The starting design is a nanobody against bacterial SdhE, an FAD assembly factor, and sits with all three CDR loops against a patch of target helices and loops.

Target: MNTQAPEHVDDLRRRLMYQSDHRGTKEMDIILGRFARDYVPDFSAEELADYANVLQLNDVDLYNWVTGQATPPANVVTPVLRKLLDHQPFDR

Starting binder: QLQLVESGGGLVQAGGSMRLSCAASGSIIYAYMGWHRQAPGKQRELVAAIKGGRTDYDDSVKGRFTISRDNTKNTVYLQMNSLKVEDTAVYYCARLNLFGGEPDYWGQGTQVTVSS

This is the structural model for those sequences.
Amino acid sequence: MNTQAPEHVDDLRRRLMYQSDHRGTKEMDIILGRFARDYVPDFSAEELADYANVLQLNDVDLYNWVTGQATPPANVVTPVLRKLLDHQPFDR
Amino acid sequence: QLQLVESGGGLVQAGGSMRLSCAASGSIIYAYMGWHRQAPGKQRELVAAIKGGRTDYDDSVKGRFTISRDNTKNTVYLQMNSLKVEDTAVYYCARLNLFGGEPDYWGQGTQVTVSS
């Protein structure tokens, strides 16, 4: 019985890469798309599950946290969300 | 509105060291922060930037300057070692715009003068 079986890791990875590039605003596509390109190929299954939950967060909140306009509650910050918040999507 | 106040500038002999501080009126833990400088007759230039655990430096200061942050004090630092006369400038703290363009906020600046 596998009606509740986890999504296969390769399919989850591909889905999260796609979702990261297709958020619906230019800014969030850049922020999440570049993060995903840098990190998601090497994520473990546990990190993929963490990131899947990060992508369910409100994009306005994510934007404000990544840009430093707001501080996320400590109980929301997972290891993958911390990586996203620390990520610099552009070279200088 | 975020306010940025620089301190720590002054006169120092070449080869000396100086630490600049930038106190922010609110949290800067995940903000993209930087130090710029403007020498007389020159354009303002970014010399150091920090976001999260990543730091970036202009080639002219790499190895001599270190940007750091104390999140509990909402303060960004610029440690400047092996100072040169060419480092003489007004130094500005800024919250950088992640997407380029003008910084979101500037400090008022602090003068650093390096004498030979």

Every structure and change in binding described here is a prediction, not a measurement. Numbering runs sequentially along each chain, without an antibody scheme.

In CDR1, Tyr30 rests on target Pro72 and Leu85, and Tyr32 hydrogen-bonds to target Gln88. Binder Lys51 (CDR2) and Arg95 (CDR3) bond to the target's backbone, while Leu98 and Phe99 of CDR3 cover a largely hydrophobic surface. Each round mutates the working design, the best so far.

In round 1, the binder with Tyr30→Phe/Gly52→Thr is predicted to underperform the working design by far. The ring on target Pro72 and Leu85 loses its hydroxyl, and CDR2 gains a branched side chain beside target Asp86. No reliable pose emerges to show which change matters.

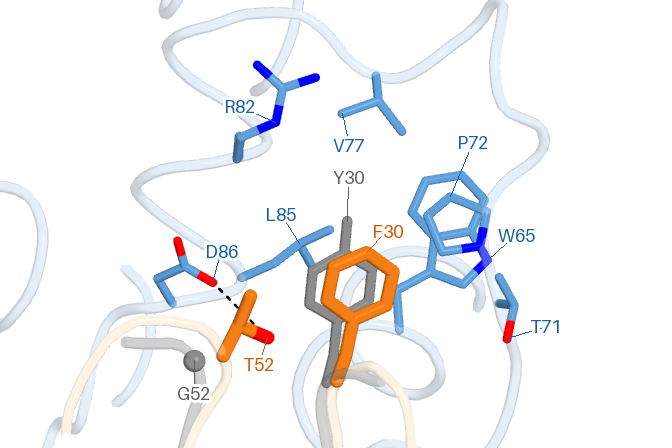
Tyr30→Phe/Gly52→Thr near target Pro72, Leu85 and Asp86, with old side chains gray, new ones orange and target residues blue. In every panel, a dashed line is a polar contact in that particular model; some don't hold up in repeat predictions, and the text doesn't count them.

In round 2, the predicted effect of Ala31→Leu/Arg95→Phe is much weaker binding. Both positions face target Gly68. Phenylalanine cannot keep arginine's hydrogen bond to that backbone, and leucine may crowd a spot that alanine only grazes.

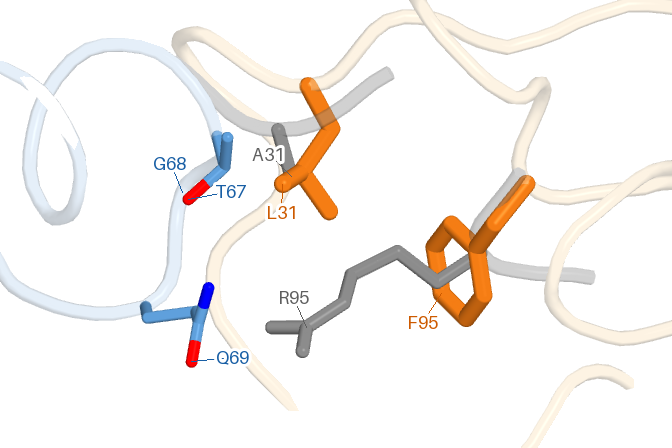
Ala31→Leu/Arg95→Phe beside target Thr67, Gly68 and Gln69.

Here is what Gly52→Ser/Phe99→Leu does in round 3: it sharply lowers predicted affinity. A smaller side chain replaces the ring lying on target Glu27, Ile30, Ile31, Tyr63 and Phe90, while serine adds bulk near target Asp86. Either could be responsible.

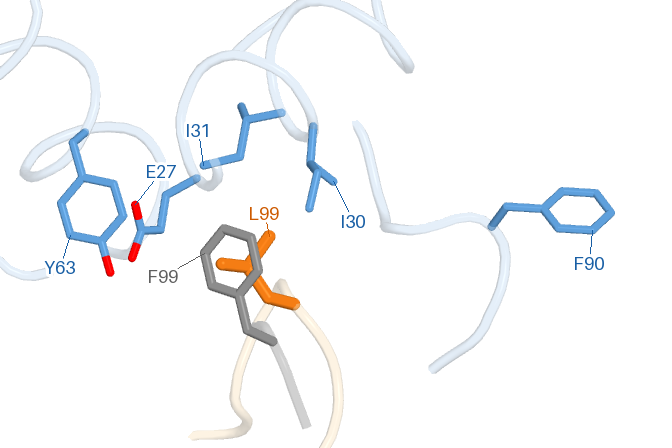
Phe99→Leu among target Glu27, Ile30, Ile31, Tyr63 and Phe90.

For round 4's Lys51→Ile/Arg54→Asn variant, the computed strength of binding shrinks greatly. Isoleucine cannot reproduce lysine's hydrogen bonds to the backbone of target Val66 and Leu85, plausibly removing an anchor. Asparagine also has less reach than the arginine resting on target Gln88.

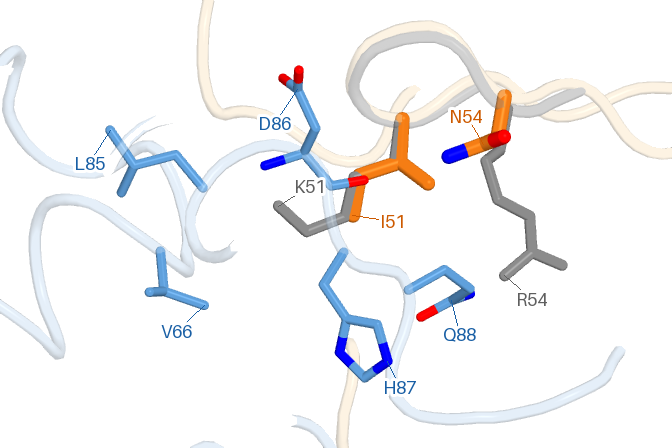
Lys51→Ile/Arg54→Asn laid onto the earlier pose, near target Val66, Leu85 and Gln88.

In round 5, Tyr32→Asp/Leu98→Val presumably makes the binder far inferior to the working design. Aspartate removes the ring that leans on target Gln88, and valine shortens the side chain touching target Thr67, Pro89 and Phe90. Both may leave gaps.

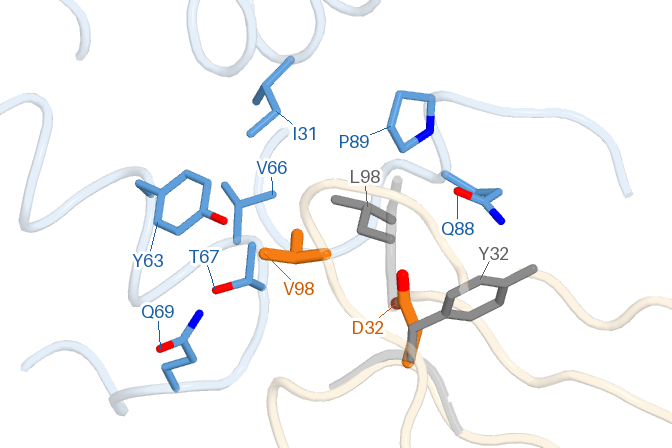
Tyr32→Asp/Leu98→Val laid onto the earlier pose, near target Thr67, Gln88 and Pro89.

In round 6, the binder with Tyr30→Trp/Phe99→Ser is expected to fall far behind the working design. Tryptophan needs more room than the tyrosine on target Pro72, while small, polar serine seems a poor cover for target Ile30 and Ile31.

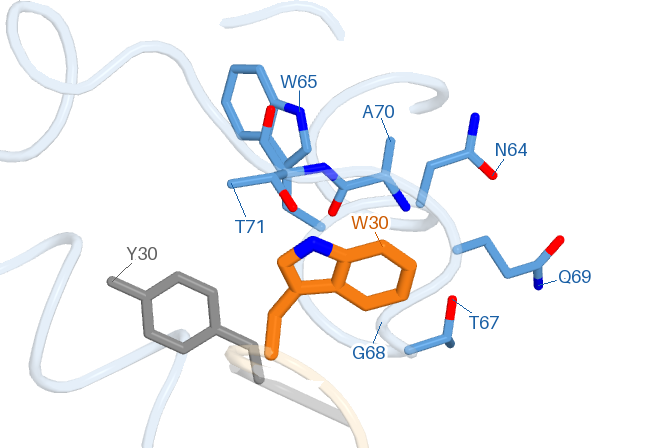
Tyr30→Trp laid onto the earlier pose, near target Trp65, Gly68 and Thr71.

In round 7, the expected effect of Gly52→Tyr/Gly53→Ser is that binding gets much weaker. Both glycines skim target Asp86. Side chains here may collide with the target or restrict a CDR2 turn that relies on glycine's flexibility.

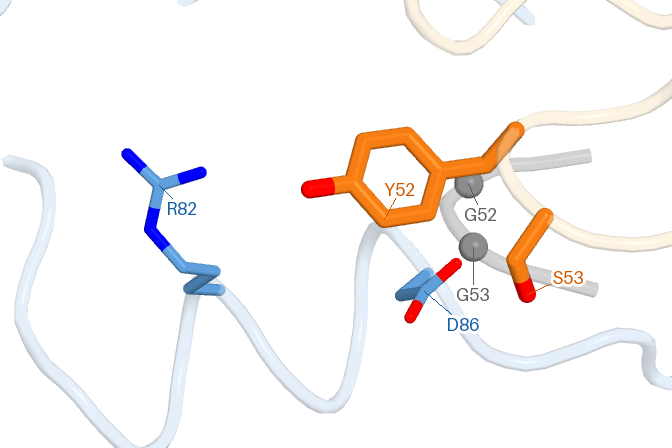
Gly52→Tyr/Gly53→Ser beside target Arg82 and Asp86.

Round 8 brings Leu96→Ile/Leu98→Asn, which greatly lowers modelled affinity. Binder Leu96 has no lasting target contact, but asparagine at 98 puts an amide where leucine meets target Pro89 and Phe90. Burying a polar group without a partner is generally costly.

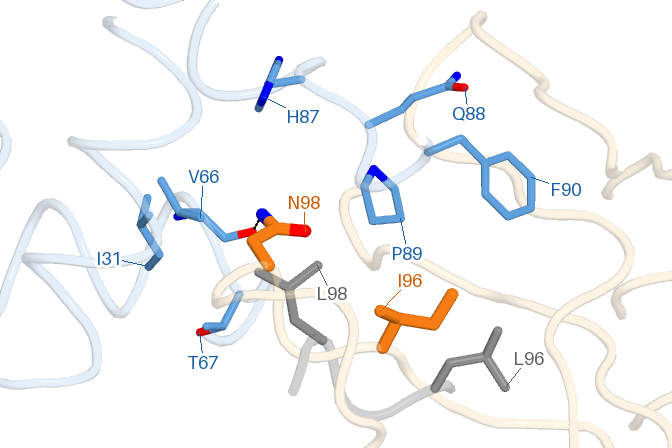
Leu96→Ile/Leu98→Asn with target Thr67, Pro89 and Phe90.

For round 9's Arg95→Asp/Leu98→Met variant, predicted binding strength drops steeply. Aspartate cannot donate arginine's hydrogen bond to the backbone of target Gly68. Methionine stays hydrophobic but may fit less snugly against target Pro89.

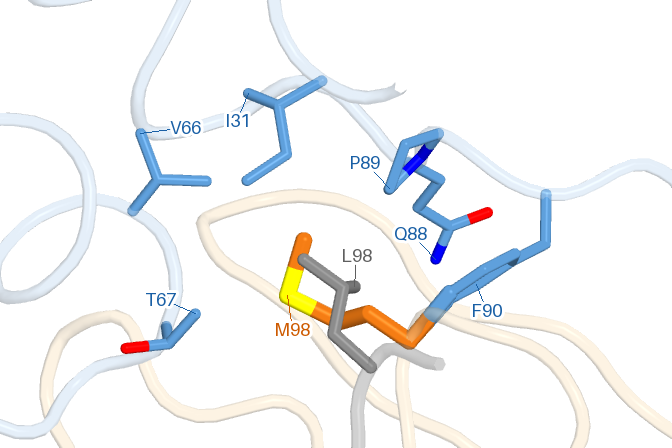
Leu98→Met near target Ile31, Thr67, Pro89 and Phe90.

In round 10, Tyr32→Ala/Gly53→Asp presumably leaves the binder well below the working design. Alanine gives up both the packing and the hydrogen bond with target Gln88, and the new carboxylate may be repelled by target Asp86.

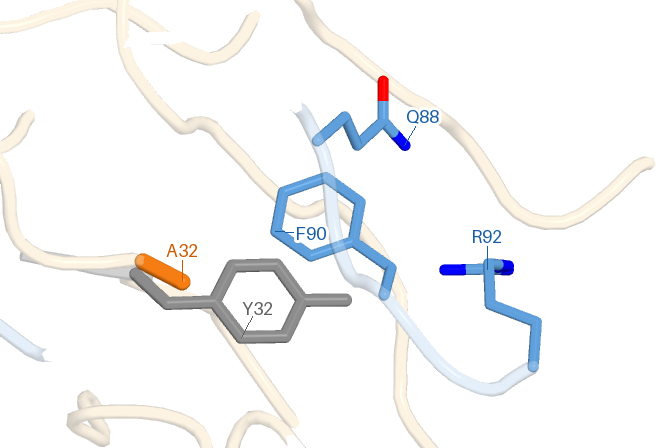
Tyr32→Ala near target Gln88, Phe90 and Arg92.

In round 11, the binder with Tyr30→Val/Gly52→Tyr is predicted to trail the working design by a wide margin. One ring leaves target Pro72 and Leu85, and another appears by target Asp86. Crowding at binder position 52 would fit the earlier rounds, though the pose is too uncertain to confirm it.

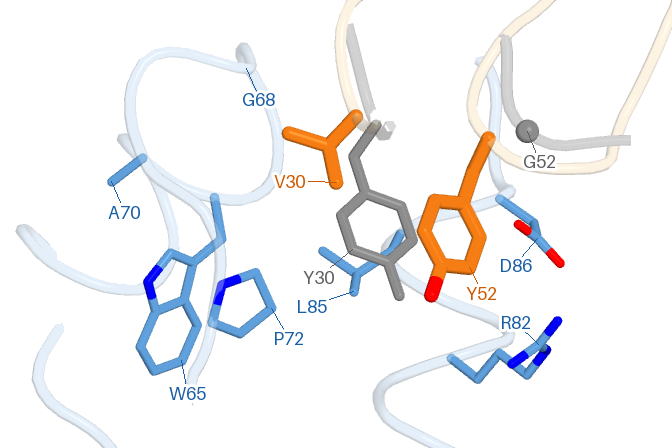
Tyr30→Val/Gly52→Tyr near target Pro72, Leu85 and Asp86.

In round 12, the predicted effect of Ile29→Asp/Tyr30→Thr is stronger binding. Where isoleucine only brushes target Thr71, Asp29 forms a salt bridge with target Arg82, despite the like charge of target Asp86 nearby. Thr30 gives up target Pro72, keeps Leu85 and hydrogen-bonds to the backbone of Trp65. The new polar contacts plausibly outweigh the lost packing, although their shares cannot be separated. Both mutations enter the working design.

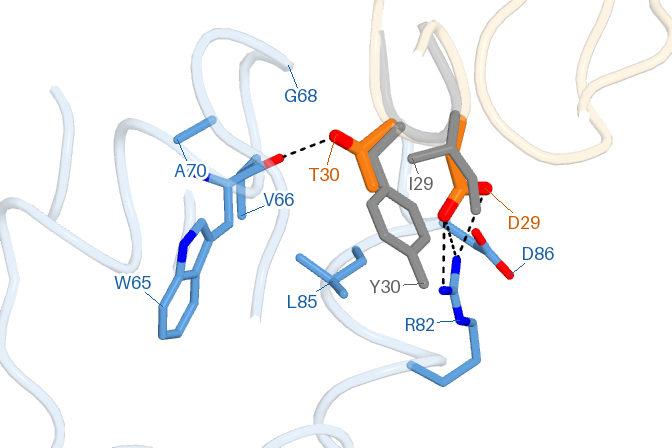
Ile29→Asp/Tyr30→Thr near target Trp65, Arg82, Leu85 and Asp86.

Here is what Arg54→Lys/Phe99→Met does in round 13: it sharply lowers expected affinity. Lysine keeps the positive charge by target Gln88 and Asp91, and methionine remains a nonpolar partner for target Ile30 and Ile31. The contacts do not readily explain so large a loss.

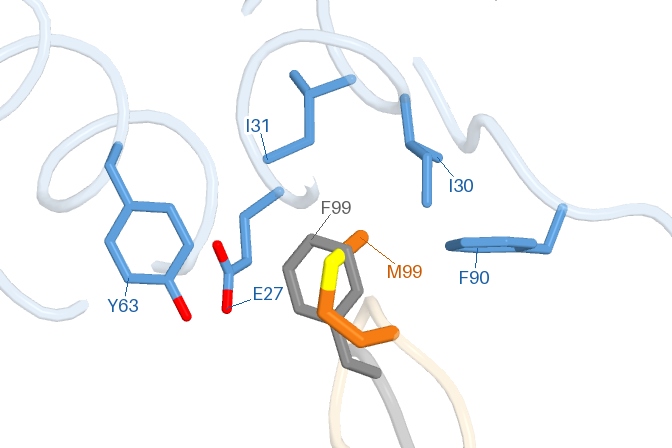
Phe99→Met among target Ile30, Ile31, Tyr63 and Phe90.

For round 14's Leu98→Phe/Phe99→Leu variant, modelled binding strength shrinks greatly. The swap preserves the composition of CDR3, so shape probably matters: a ring may not fit where Leu98 meets target Pro89.

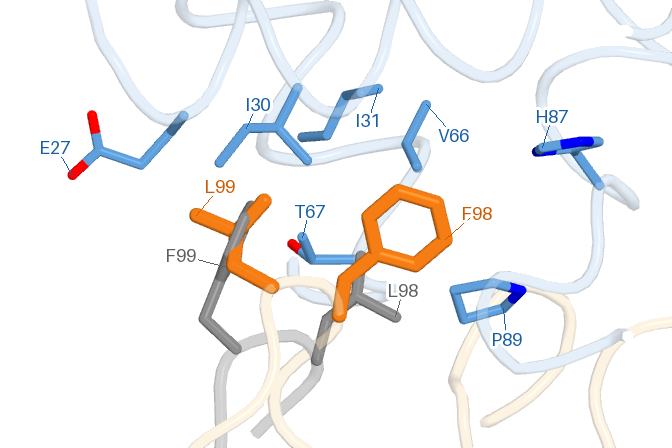
Leu98→Phe/Phe99→Leu near target Ile30, Ile31 and Pro89.

In round 15, Thr30→Val/Ala31→Tyr presumably makes the binder far inferior to the working design. Valine resembles threonine in shape but has no hydroxyl to offer the backbone of target Trp65. Tyrosine adds considerable bulk beside target Gly68.

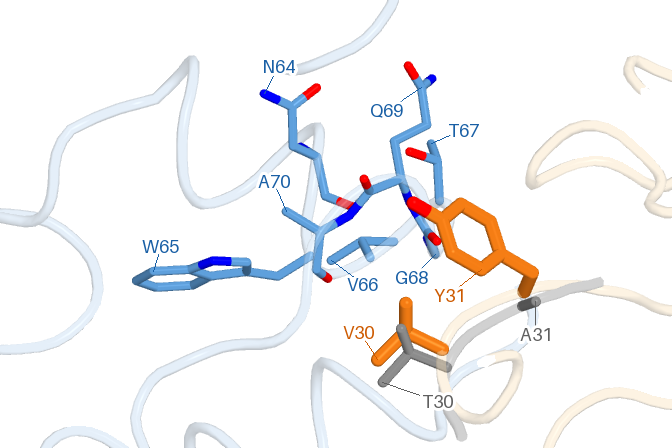
Thr30→Val/Ala31→Tyr laid onto the earlier pose, near target Trp65 and Gly68.

In round 16, the binder with Thr30→Ile/Gly52→Ile is computed to fall far short of the working design. Again the hydroxyl facing target Trp65 disappears, and again a side chain replaces the glycine by target Asp86. No dependable pose separates these effects.

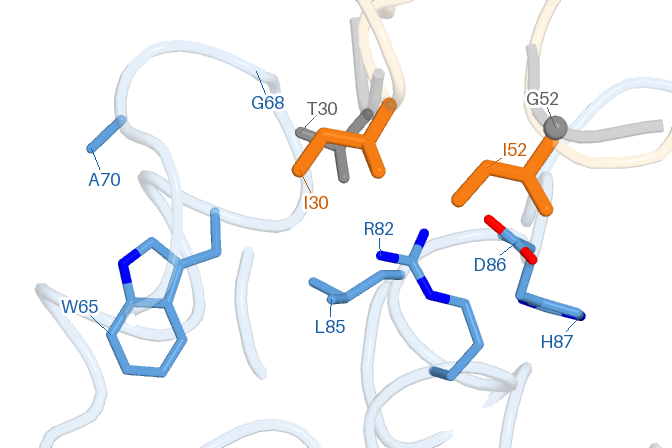
Thr30→Ile/Gly52→Ile laid onto the earlier pose, near target Trp65, Leu85 and Asp86.

In round 17, the computed effect of Phe99→Leu/Gly100→Ser is much stronger binding. Leu99 loses target Tyr63 but retains Glu27, Ile30, Ile31 and Phe90. Ser100 grazes target Arg92, whereas glycine has no steady contact. The backbones of binder residues 98 and 99 now hydrogen-bond to that arginine, and binder Arg54 bonds to the backbone of target Gln88, though Leu98 leaves target Pro89.

The same leucine accompanies large losses in rounds 3 and 14, so its context evidently matters. Serine may favor a loop shape that presents the backbone to the target. Both mutations are kept.

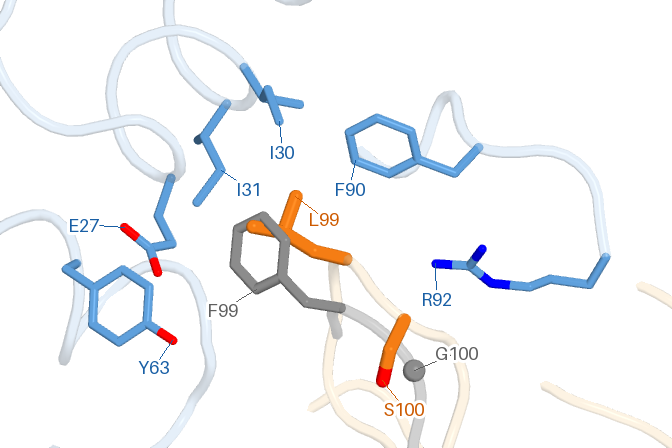
Phe99→Leu/Gly100→Ser near target Ile30, Ile31, Phe90 and Arg92.

Round 18 brings Leu98→Phe/Ser100→Arg, which greatly lowers predicted affinity. A ring may again overfill the site of Leu98, now against target Ile31, Gln88 and Phe90. Arginine also puts a positive charge near target Arg92, which could repel it.

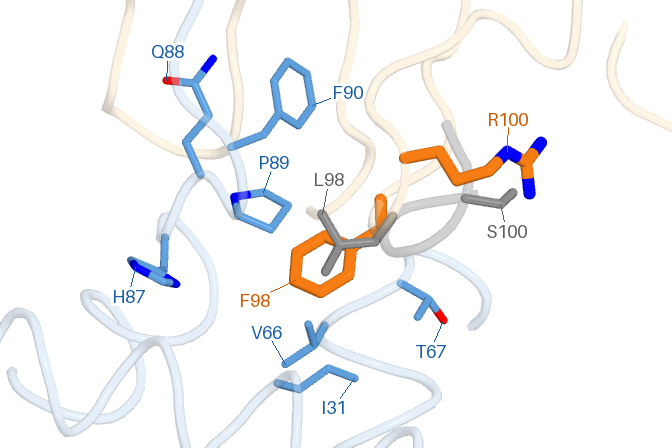
Leu98→Phe/Ser100→Arg with target Ile31, Gln88 and Phe90.

For round 19's Arg54→Gly/Arg95→Tyr variant, the predicted strength of binding grows. Gly54 only skims target Gln88 and Phe90, surrendering arginine's hydrogen bond and packing with Gln88 and its salt bridge to target Asp91. Tyr95 bonds to the backbone of target Thr67 instead of Gly68, which binder Thr30 picks up. Binder Tyr32 leaves target Gln88 and Arg92 for Pro89 and Phe90. This resettling may repay the lost contacts, but neither mutation can be credited alone. Both are kept.

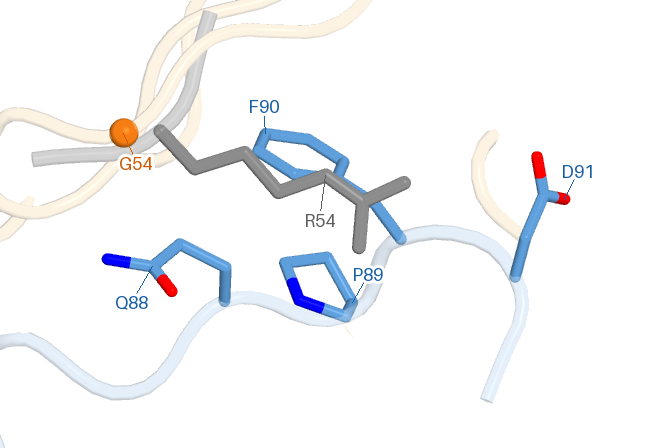
Arg54→Gly near target Gln88, Pro89, Phe90 and Asp91.

The best design overall carries Ile29→Asp/Tyr30→Thr/Arg54→Gly/Arg95→Tyr/Phe99→Leu/Gly100→Ser. Its interface is modelled with confidence, and it is predicted to bind far better than the start.

Final binder: QLQLVESGGGLVQAGGSMRLSCAASGSIDTAYMGWHRQAPGKQRELVAAIKGGGTDYDDSVKGRFTISRDNTKNTVYLQMNSLKVEDTAVYYCAYLNLLSGEPDYWGQGTQVTVSS

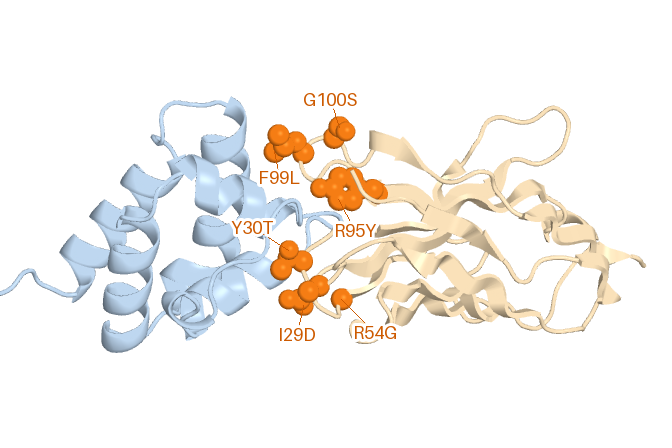
The final complex, with the target pale blue, the binder pale orange and the mutated side chains as orange spheres.

Against SdhE, the predictions favor hydrogen bonds to exposed target backbone: from binder Thr30 to Trp65 and Gly68, from binder Lys51 to Val66 and Leu85, and from binder Tyr95 to Thr67. An acidic residue at binder position 29 adds a salt bridge with target Arg82.

They also favor closely fitted hydrophobic packing. Binder Tyr32 lays its ring on target Pro89 and Phe90, Leu98 meets target Ile31, Val66, Thr67 and Pro89, and Leu99, paired with Ser100, covers target Glu27, Ile30 and Ile31.

The predictions disfavor bulk at binder position 31, replacing Gly52, Gly53 or Leu98, shrinking Tyr32, and losing the hydrogen-bond donors at 30, 51 or 95. Because every mutation comes with a partner, these preferences are inferences from pairs.